# Mutations in a minibinder against an AsnC family transcriptional regulator

Target, an AsnC family transcriptional regulator from Paracoccaceae (possibly one domain of it): MRCVFVQFRCQPGQTYEVAEAIYDREVVSELFSTSGDYDLLAKVYIPDGQDVGHYLSDRLFDIPGISRTLTTITFKAF

Starting minibinder: SLTITLPKDYSEEQIRRIATRIFNILRNGEEEEVFVTIDADANDPDAMAILDALERAIEELEEEEEEAQ

Here is the predicted structure of the unmutated complex.
Amino acid sequence: MRCVFVQFRCQPGQTYEVAEAIYDREVVSELFSTSGDYDLLAKVYIPDGQDVGHYLSDRLFDIPGISRTLTTITFKAF
Amino acid sequence: SLTITLPKDYSEEQIRRIATRIFNILRNGEEEEVFVTIDADANDPDAMAILDALERAIEELEEEEEEAQ
């Protein structure tokens, strides 16, 4: 199980609707409102054996009202 | 730590080059962590495929080093 961070920019006036949809997908451990260039920050668990990008696109990025995403993954020393 | 923004139009060769750079930075102890970000239009599977290709390239380098030791 891996953890990645995703920030979402939402269409104007749709942040609450997008946040509810994200939460209902039951793939995030935490979801926060943010200010600045993005509206939401999610901590997402990725099951072992899943490709991060494919998983995110399949499970989250089809939600109506998302305009942009910023995905952050981490590589750590052994 | 280091943050690298990954262009969504990278070729496979460019992905392998950046994967090698990240792998060496971590192996040499230059950083404890490297963050990779990709910024995309909503539902841009090509951009997300670039991220997946980077992860696979780094995994391949890790496997090659383990086999060489």

Structures and outcomes on this page are all computed, not measured, so whether any of these designs really binds is unknown.

## E32M and V34I

Entry E32M with V34I: the predicted effect is strongly unfavorable for binding, so the starting sequence remains the working design. E32 sits in the loop before the binder's strand 2, and its backbone H-bonds to the target's A77. M32 loses that bond and only grazes F75 and K76. In the strand, I34 keeps V34's backbone H-bond to F75 and adds packing there. Nearby, F23 loses F78, and E33 no longer packs on T74 or K76. The lost contacts probably outweigh the extra packing, but the pair can't be separated.

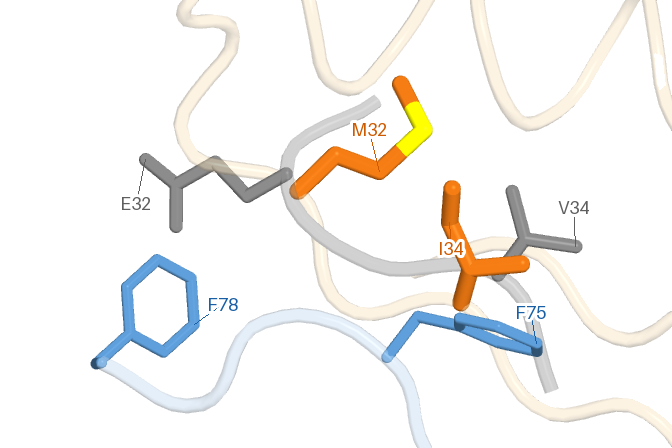
V34I and E32M beside the target's F75 and F78, with the old side chains gray, the new ones orange and the target's residues blue. These views use one predicted model apiece and draw its polar contacts as dashes; the description keeps to bonds found in a majority of the models.

## F35Q and D41E

Record for F35Q with D41E: the predicted outcome is essentially no change in affinity, and neither mutation is kept. F35, in strand 2, packs on the target's T72 and T74, and Q35 does the same. D41, near the end of that strand, forms a salt bridge with R68, which E41 preserves. Threonine has both a methyl and a hydroxyl group, which may be why this surface accepts either an aromatic or a polar side chain.

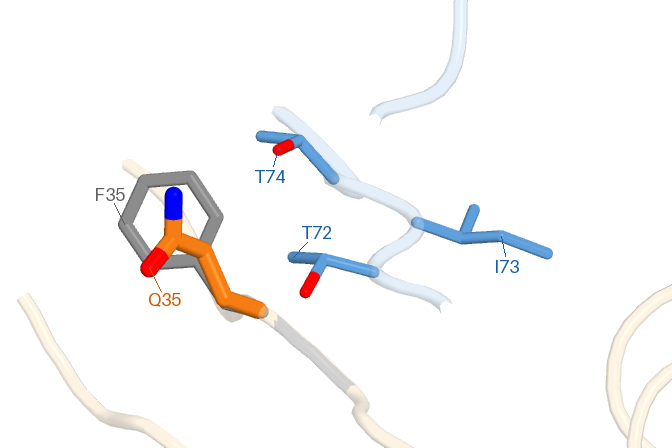
F35Q beside the target's T72, I73 and T74.

## I38L and D41A

Evaluated together, I38L and D41A give a mutant predicted to bind more strongly than the working design, and both are carried forward. In strand 2, L38 keeps I38's backbone H-bond to the target's T71. A41 gives up D41's salt bridge with R68 and makes only slight contact with S67 and R68, while neighboring D39 stops packing on L70. The contacts don't explain the gain, since the listed changes are losses.

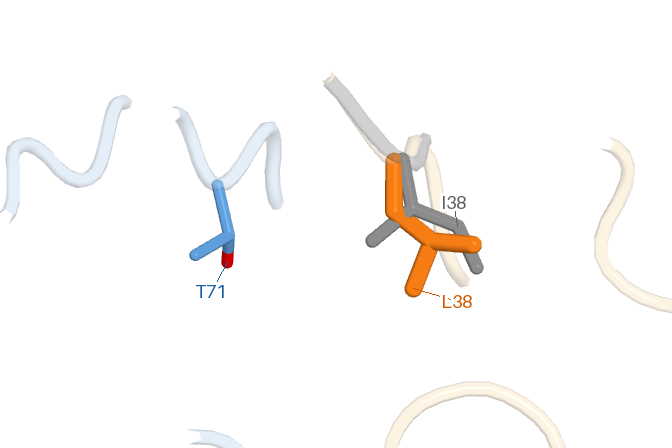
I38L beside the target's T71.

## F35Y and E55I

F35Y and E55I, both within the binding region, are together predicted to favor binding over the working design, and both are kept. Y35 packs on the target's T72 and T74 as F35 did. The larger change is in helix 2, where E55 forms a salt bridge with R2 and packs on I73 and F75. I55 drops the charge and packs on V52, I73 and F75, a largely nonpolar patch that plausibly suits isoleucine better. The binder's E59 picks up the salt bridge with R2. There are costs too: M48 loses T71, L54 loses F75 and R56 loses its salt bridge with D51. The gain can't be divided between the two mutations.

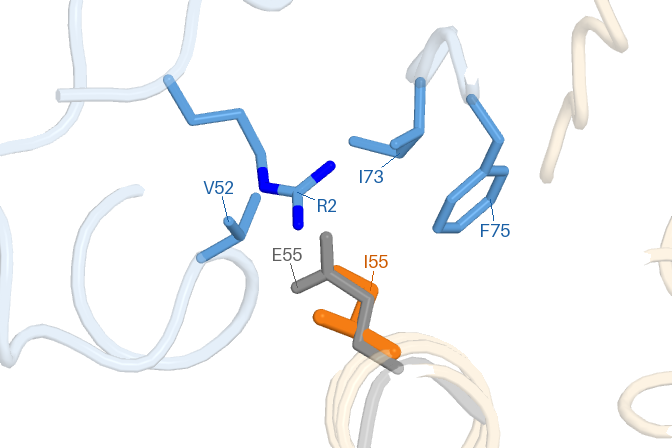
E55I beside the target's R2, V52, I73 and F75.

## L26M and I55M

For the mutant with L26M and I55M, we'd expect binding to be weaker than the working design's, so both positions keep their residues. In helix 1, M26 still packs on the target's F75, K76 and A77, just as L26 does. In helix 2, I55 packs on V52, I73 and F75, whereas M55 trades V52 for R2. E33 also loses T74, and E59 loses its salt bridge with R2. That lost charge pairing may account for part of the drop, though the pair leaves this open.

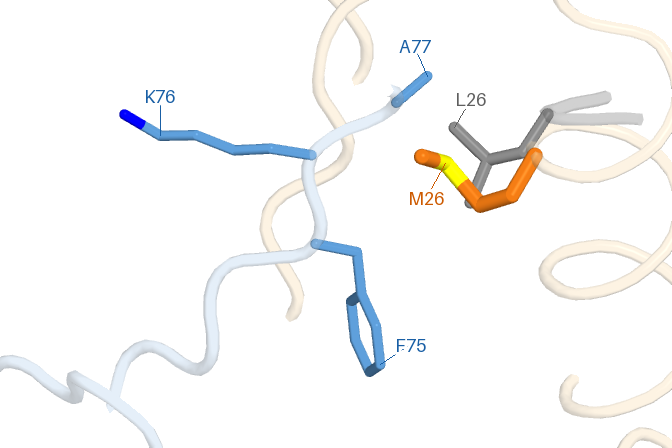
L26M beside the target's F75, K76 and A77.

## K8P, E62Q and E65Y

As long as K8P, E62Q and E65Y are included together, the binder is predicted to outbind the working design, and all three are carried forward. K8, in a loop, and E65, late in helix 2, have no steady contact with the target before or after mutation. E62, also in helix 2, packs on the target's F78. Q62 gives that up, while R27 in helix 1 begins packing on F78. One contact with F78 thus replaces another, which doesn't account for the gain or show which mutation matters.

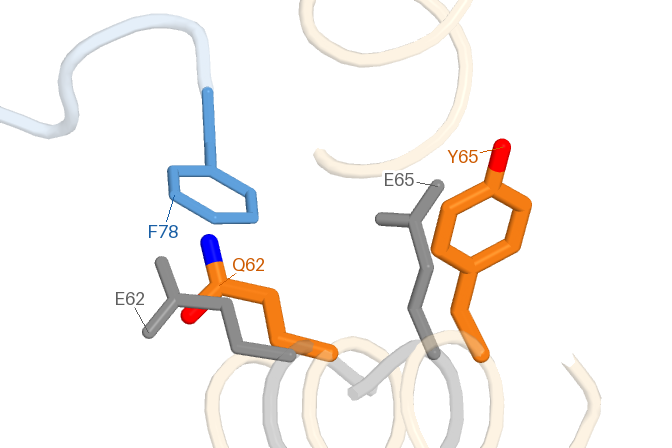
E62Q and E65Y beside the target's F78.

## V34S and L54I

Entry V34S with L54I: the predicted effect is strongly unfavorable for binding, and the working design is unchanged. S34 retains V34's backbone H-bond to the target's F75, and position 54 in helix 2 has no steady contact with either residue. Around them, L26 exchanges K76 and A77 for F78, R27 loses F78, and T37 gains packing on L70 and an H-bond to T72. Serine is smaller and more polar than valine, which may suit the spot beside F75 poorly, but L54I could also contribute.

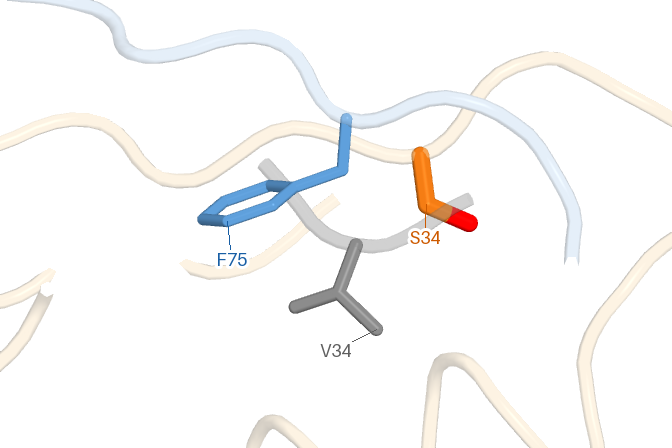
V34S beside the target's F75.

## D39L and N43W

Record for D39L with N43W: the predicted outcome is a large loss of affinity, so neither is adopted. D39, in strand 2, H-bonds to the target's Y38 and forms a salt bridge with R68. L39 loses both and packs on R68 and L70 instead. In the following loop, N43 just reaches F61, while W43 packs on it, and M48 gains T71. The added packing doesn't rescue the mutant. A likely reason is that leucine can't pair with the positive charge of R68, though N43W may share the blame.

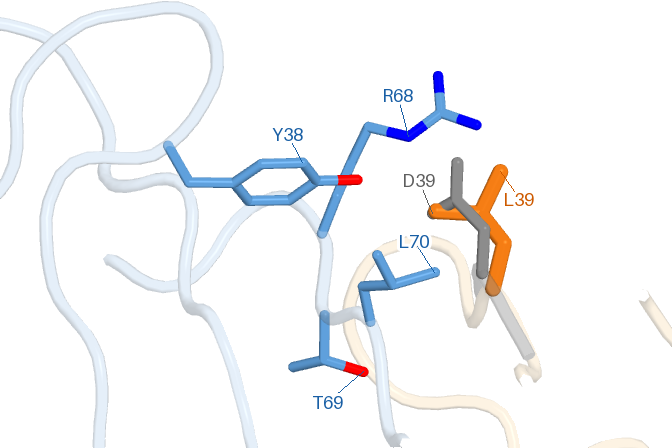
D39L beside the target's Y38, R68, T69 and L70.

## N43L and L51I

Evaluated together, N43L and L51I give a mutant predicted to bind about as strongly as the working design, which stays in place. L43 makes only marginal contact with the target's F61 and D62, much as N43 does with F61. In helix 2, L51 packs on T71 and I73, and I51 keeps both and adds V52. L54 gains F75 while R27 loses F78. Leucine and isoleucine are similar in size and equally nonpolar, which fits the small effect.

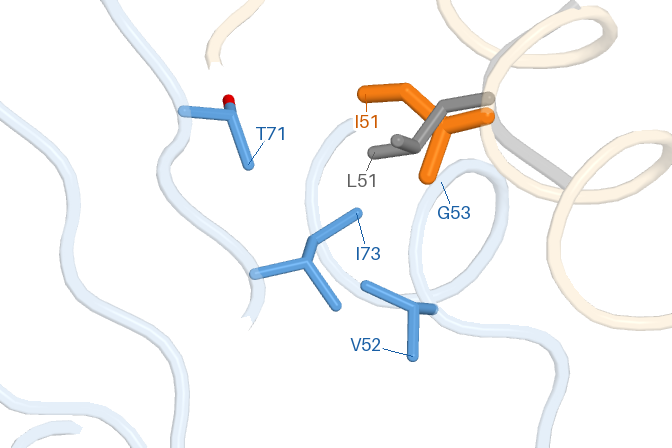
L51I beside the target's V52, G53, T71 and I73.

## R27S and E66D

R27S, within the binding region, and E66D, farther along in helix 2, are together predicted to have a roughly neutral influence on binding, and neither is carried forward. The side chain of R27, in helix 1, H-bonds to the backbone of the target's F78 and also packs on that residue. S27 keeps the packing but not the H-bond. Position 66 has no steady contact either way. The lost H-bond appears to be worth little here.

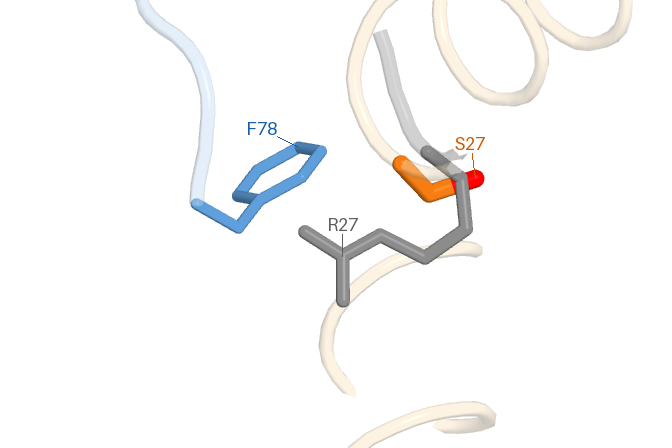
R27S beside the target's F78.

## Y35M, L38I and N43D

For the mutant with Y35M, L38I and N43D, we'd expect binding to be about on par with the working design's, and none of the three is kept. Y35 packs on the target's T74, and M35 covers T72 as well. I38 makes the same backbone H-bond to T71 as L38. D43 loses N43's faint touch on F61. Elsewhere D39 gains L70 and L51 loses I73. Gains and losses are both small, in keeping with the predicted outcome.

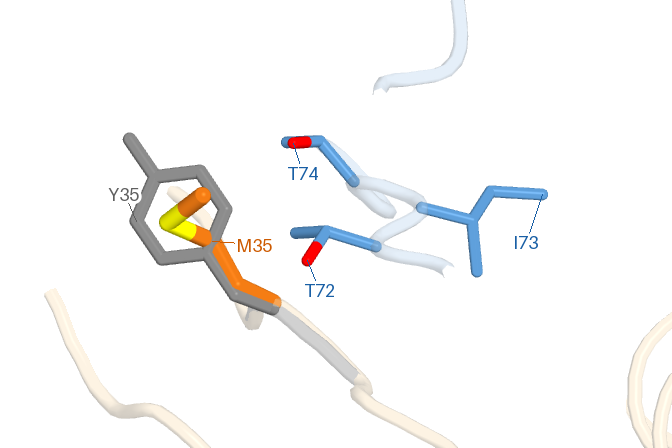
Y35M beside the target's T72, I73 and T74.

## E33D and A41E

As long as E33D and A41E are included together, the binder is predicted to track the working design closely, so it isn't updated. E33, in strand 2, packs on the target's T74 and K76. D33 still packs on T74 and forms a salt bridge with K76. E41, like A41, only skims S67 and R68. L26 gains F78 and D39 gains L70. Both acids at position 33 can complement the positive charge of K76, which may be why the swap matters little.

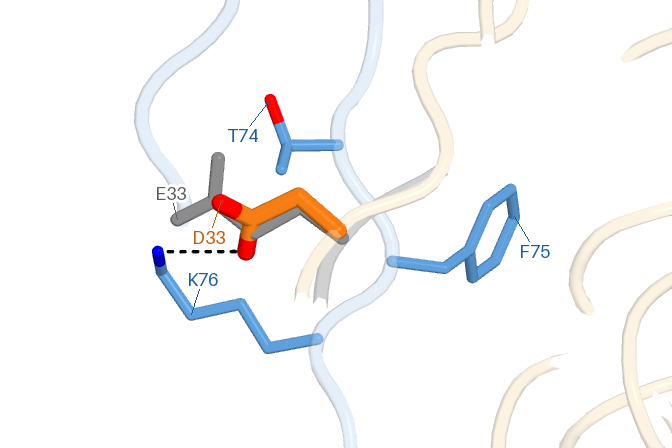
E33D beside the target's T74, F75 and K76.

## I22P and D52Y

Entry I22P with D52Y: the predicted effect is strongly unfavorable for binding, and the working design stands. I22, in helix 1, packs on the target's F75. D52, in helix 2, packs on D51 and G53, and its side chain H-bonds to the backbone of V52, G53 and H54, despite sitting near the like charge of D51. With both mutations, the model no longer places the binder reliably, so no new contacts can be read. Proline tends to disrupt helices, which may contribute, but D52Y can't be cleared.

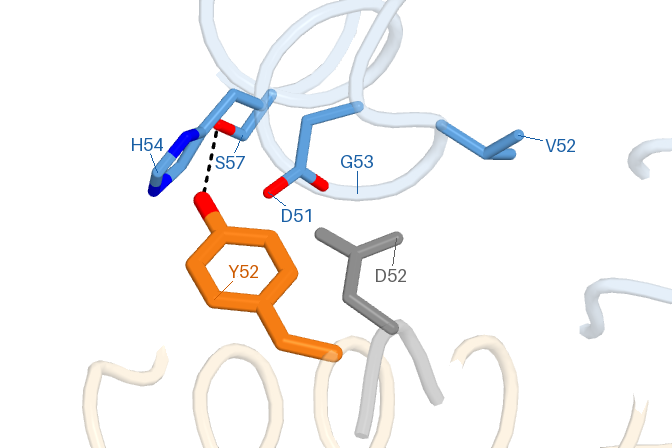
D52Y beside the target's D51, V52, G53, H54 and S57.

## E32N and N43R

Record for E32N with N43R: the predicted outcome is little or no change in affinity, and the working design keeps E32 and N43. N32 retains the backbone H-bond to the target's A77, which may be what matters most at this position. The side chain of R43 forms an H-bond to the backbone of D62, where N43 only brushes F61. That new bond brings no visible benefit.

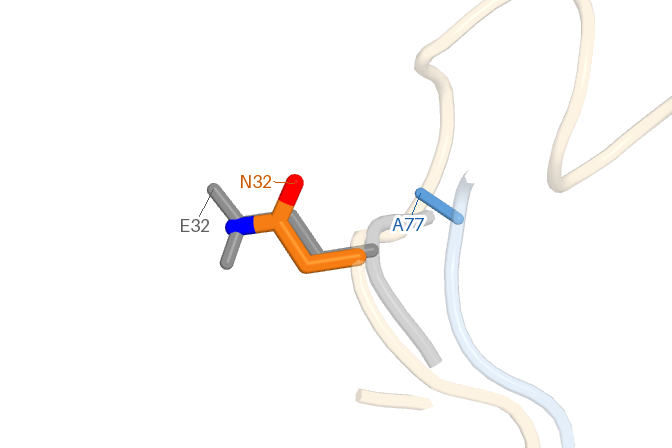
E32N beside the target's A77.

## I22G and V34A

Evaluated together, I22G and V34A give a mutant predicted to bind much more weakly than the working design, so neither is adopted. G22 loses I22's packing on the target's F75. A34 keeps V34's backbone H-bond to F75. R27 loses F78, E33 loses T74 and K76, and D39 gains L70. Both mutations remove nonpolar bulk near F75, a plausible cause, though their shares are unknown.

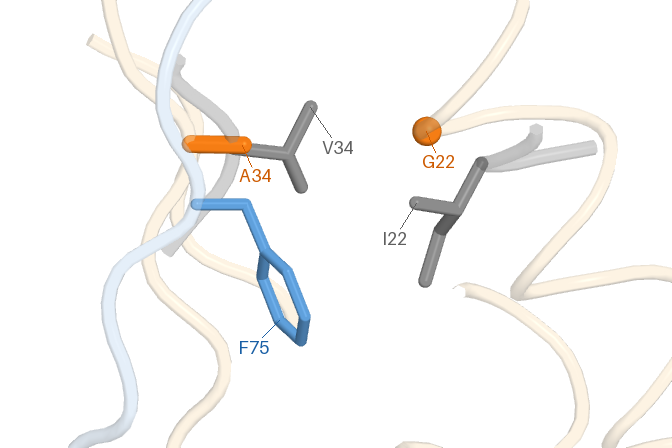
V34A and I22G beside the target's F75.

## E32R and D39E

E32R and D39E, both within the binding region, are together predicted to have a near-neutral influence on binding, and neither is carried forward. R32 keeps the backbone H-bond to the target's A77. E39 keeps D39's H-bond to Y38 and salt bridge with R68, and adds packing on Y38, R68 and L70. The retained negative charge probably matters more than the extra length.

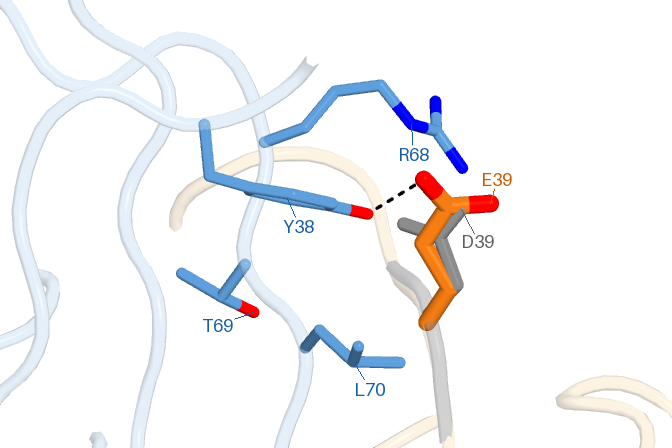
D39E beside the target's Y38, R68, T69 and L70.

## The resulting design

The best design overall is the working design carrying I38L, D41A, F35Y, E55I, K8P, E62Q and E65Y. It is predicted to bind far better than the starting sequence, with a confidently modelled interface.

Final minibinder: SLTITLPPDYSEEQIRRIATRIFNILRNGEEEEVYVTLDAAANDPDAMAILDALIRAIEELQEEYEEAQ

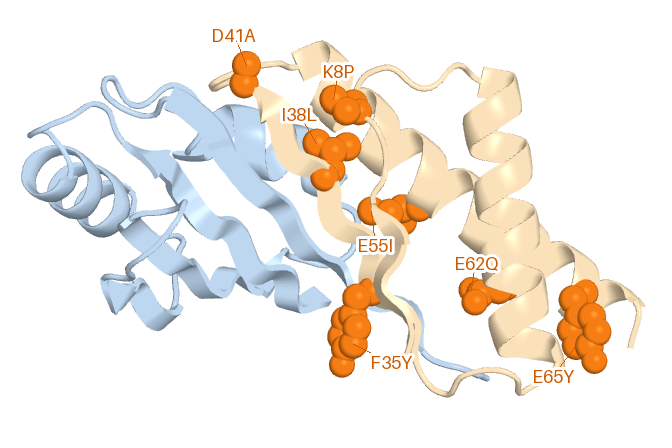
The whole final complex, with the target pale blue, the binder pale orange and the side chains that differ from the start shown as orange spheres.

## What this target wants from a binder

The predictions favor a binder strand that pairs with the target's stretch from S67 to A77, backed by two helices. Backbone H-bonds from positions 32 to 42 run along that edge. Position 32 accepts E, N or R while its bond to A77 holds; the one mutant that loses the bond, E32M, fares badly alongside V34I.

Around F75, I73 and V52, the predictions favor nonpolar side chains. Keep I22 and V34: every mutant that changes either one is predicted to be far worse, even when the backbone bond at 34 survives, although each also carries a second mutation. Isoleucine looks best at 55, again judged only from pairs. Position 51 takes leucine or isoleucine.

Near R68 and Y38, keep an acid at 39. Aspartate and glutamate both serve, while leucine appears in a much weaker mutant. A second acid at 41 seems unnecessary. D52 is best left alone, since its only replacement comes with I22P and a binder the model can't place.

Positions 35, 38 and 43 are more forgiving, although tryptophan at 43 is seen only beside D39L. Above all, avoid proline or glycine at 22, and don't assume that more contacts mean stronger predicted binding.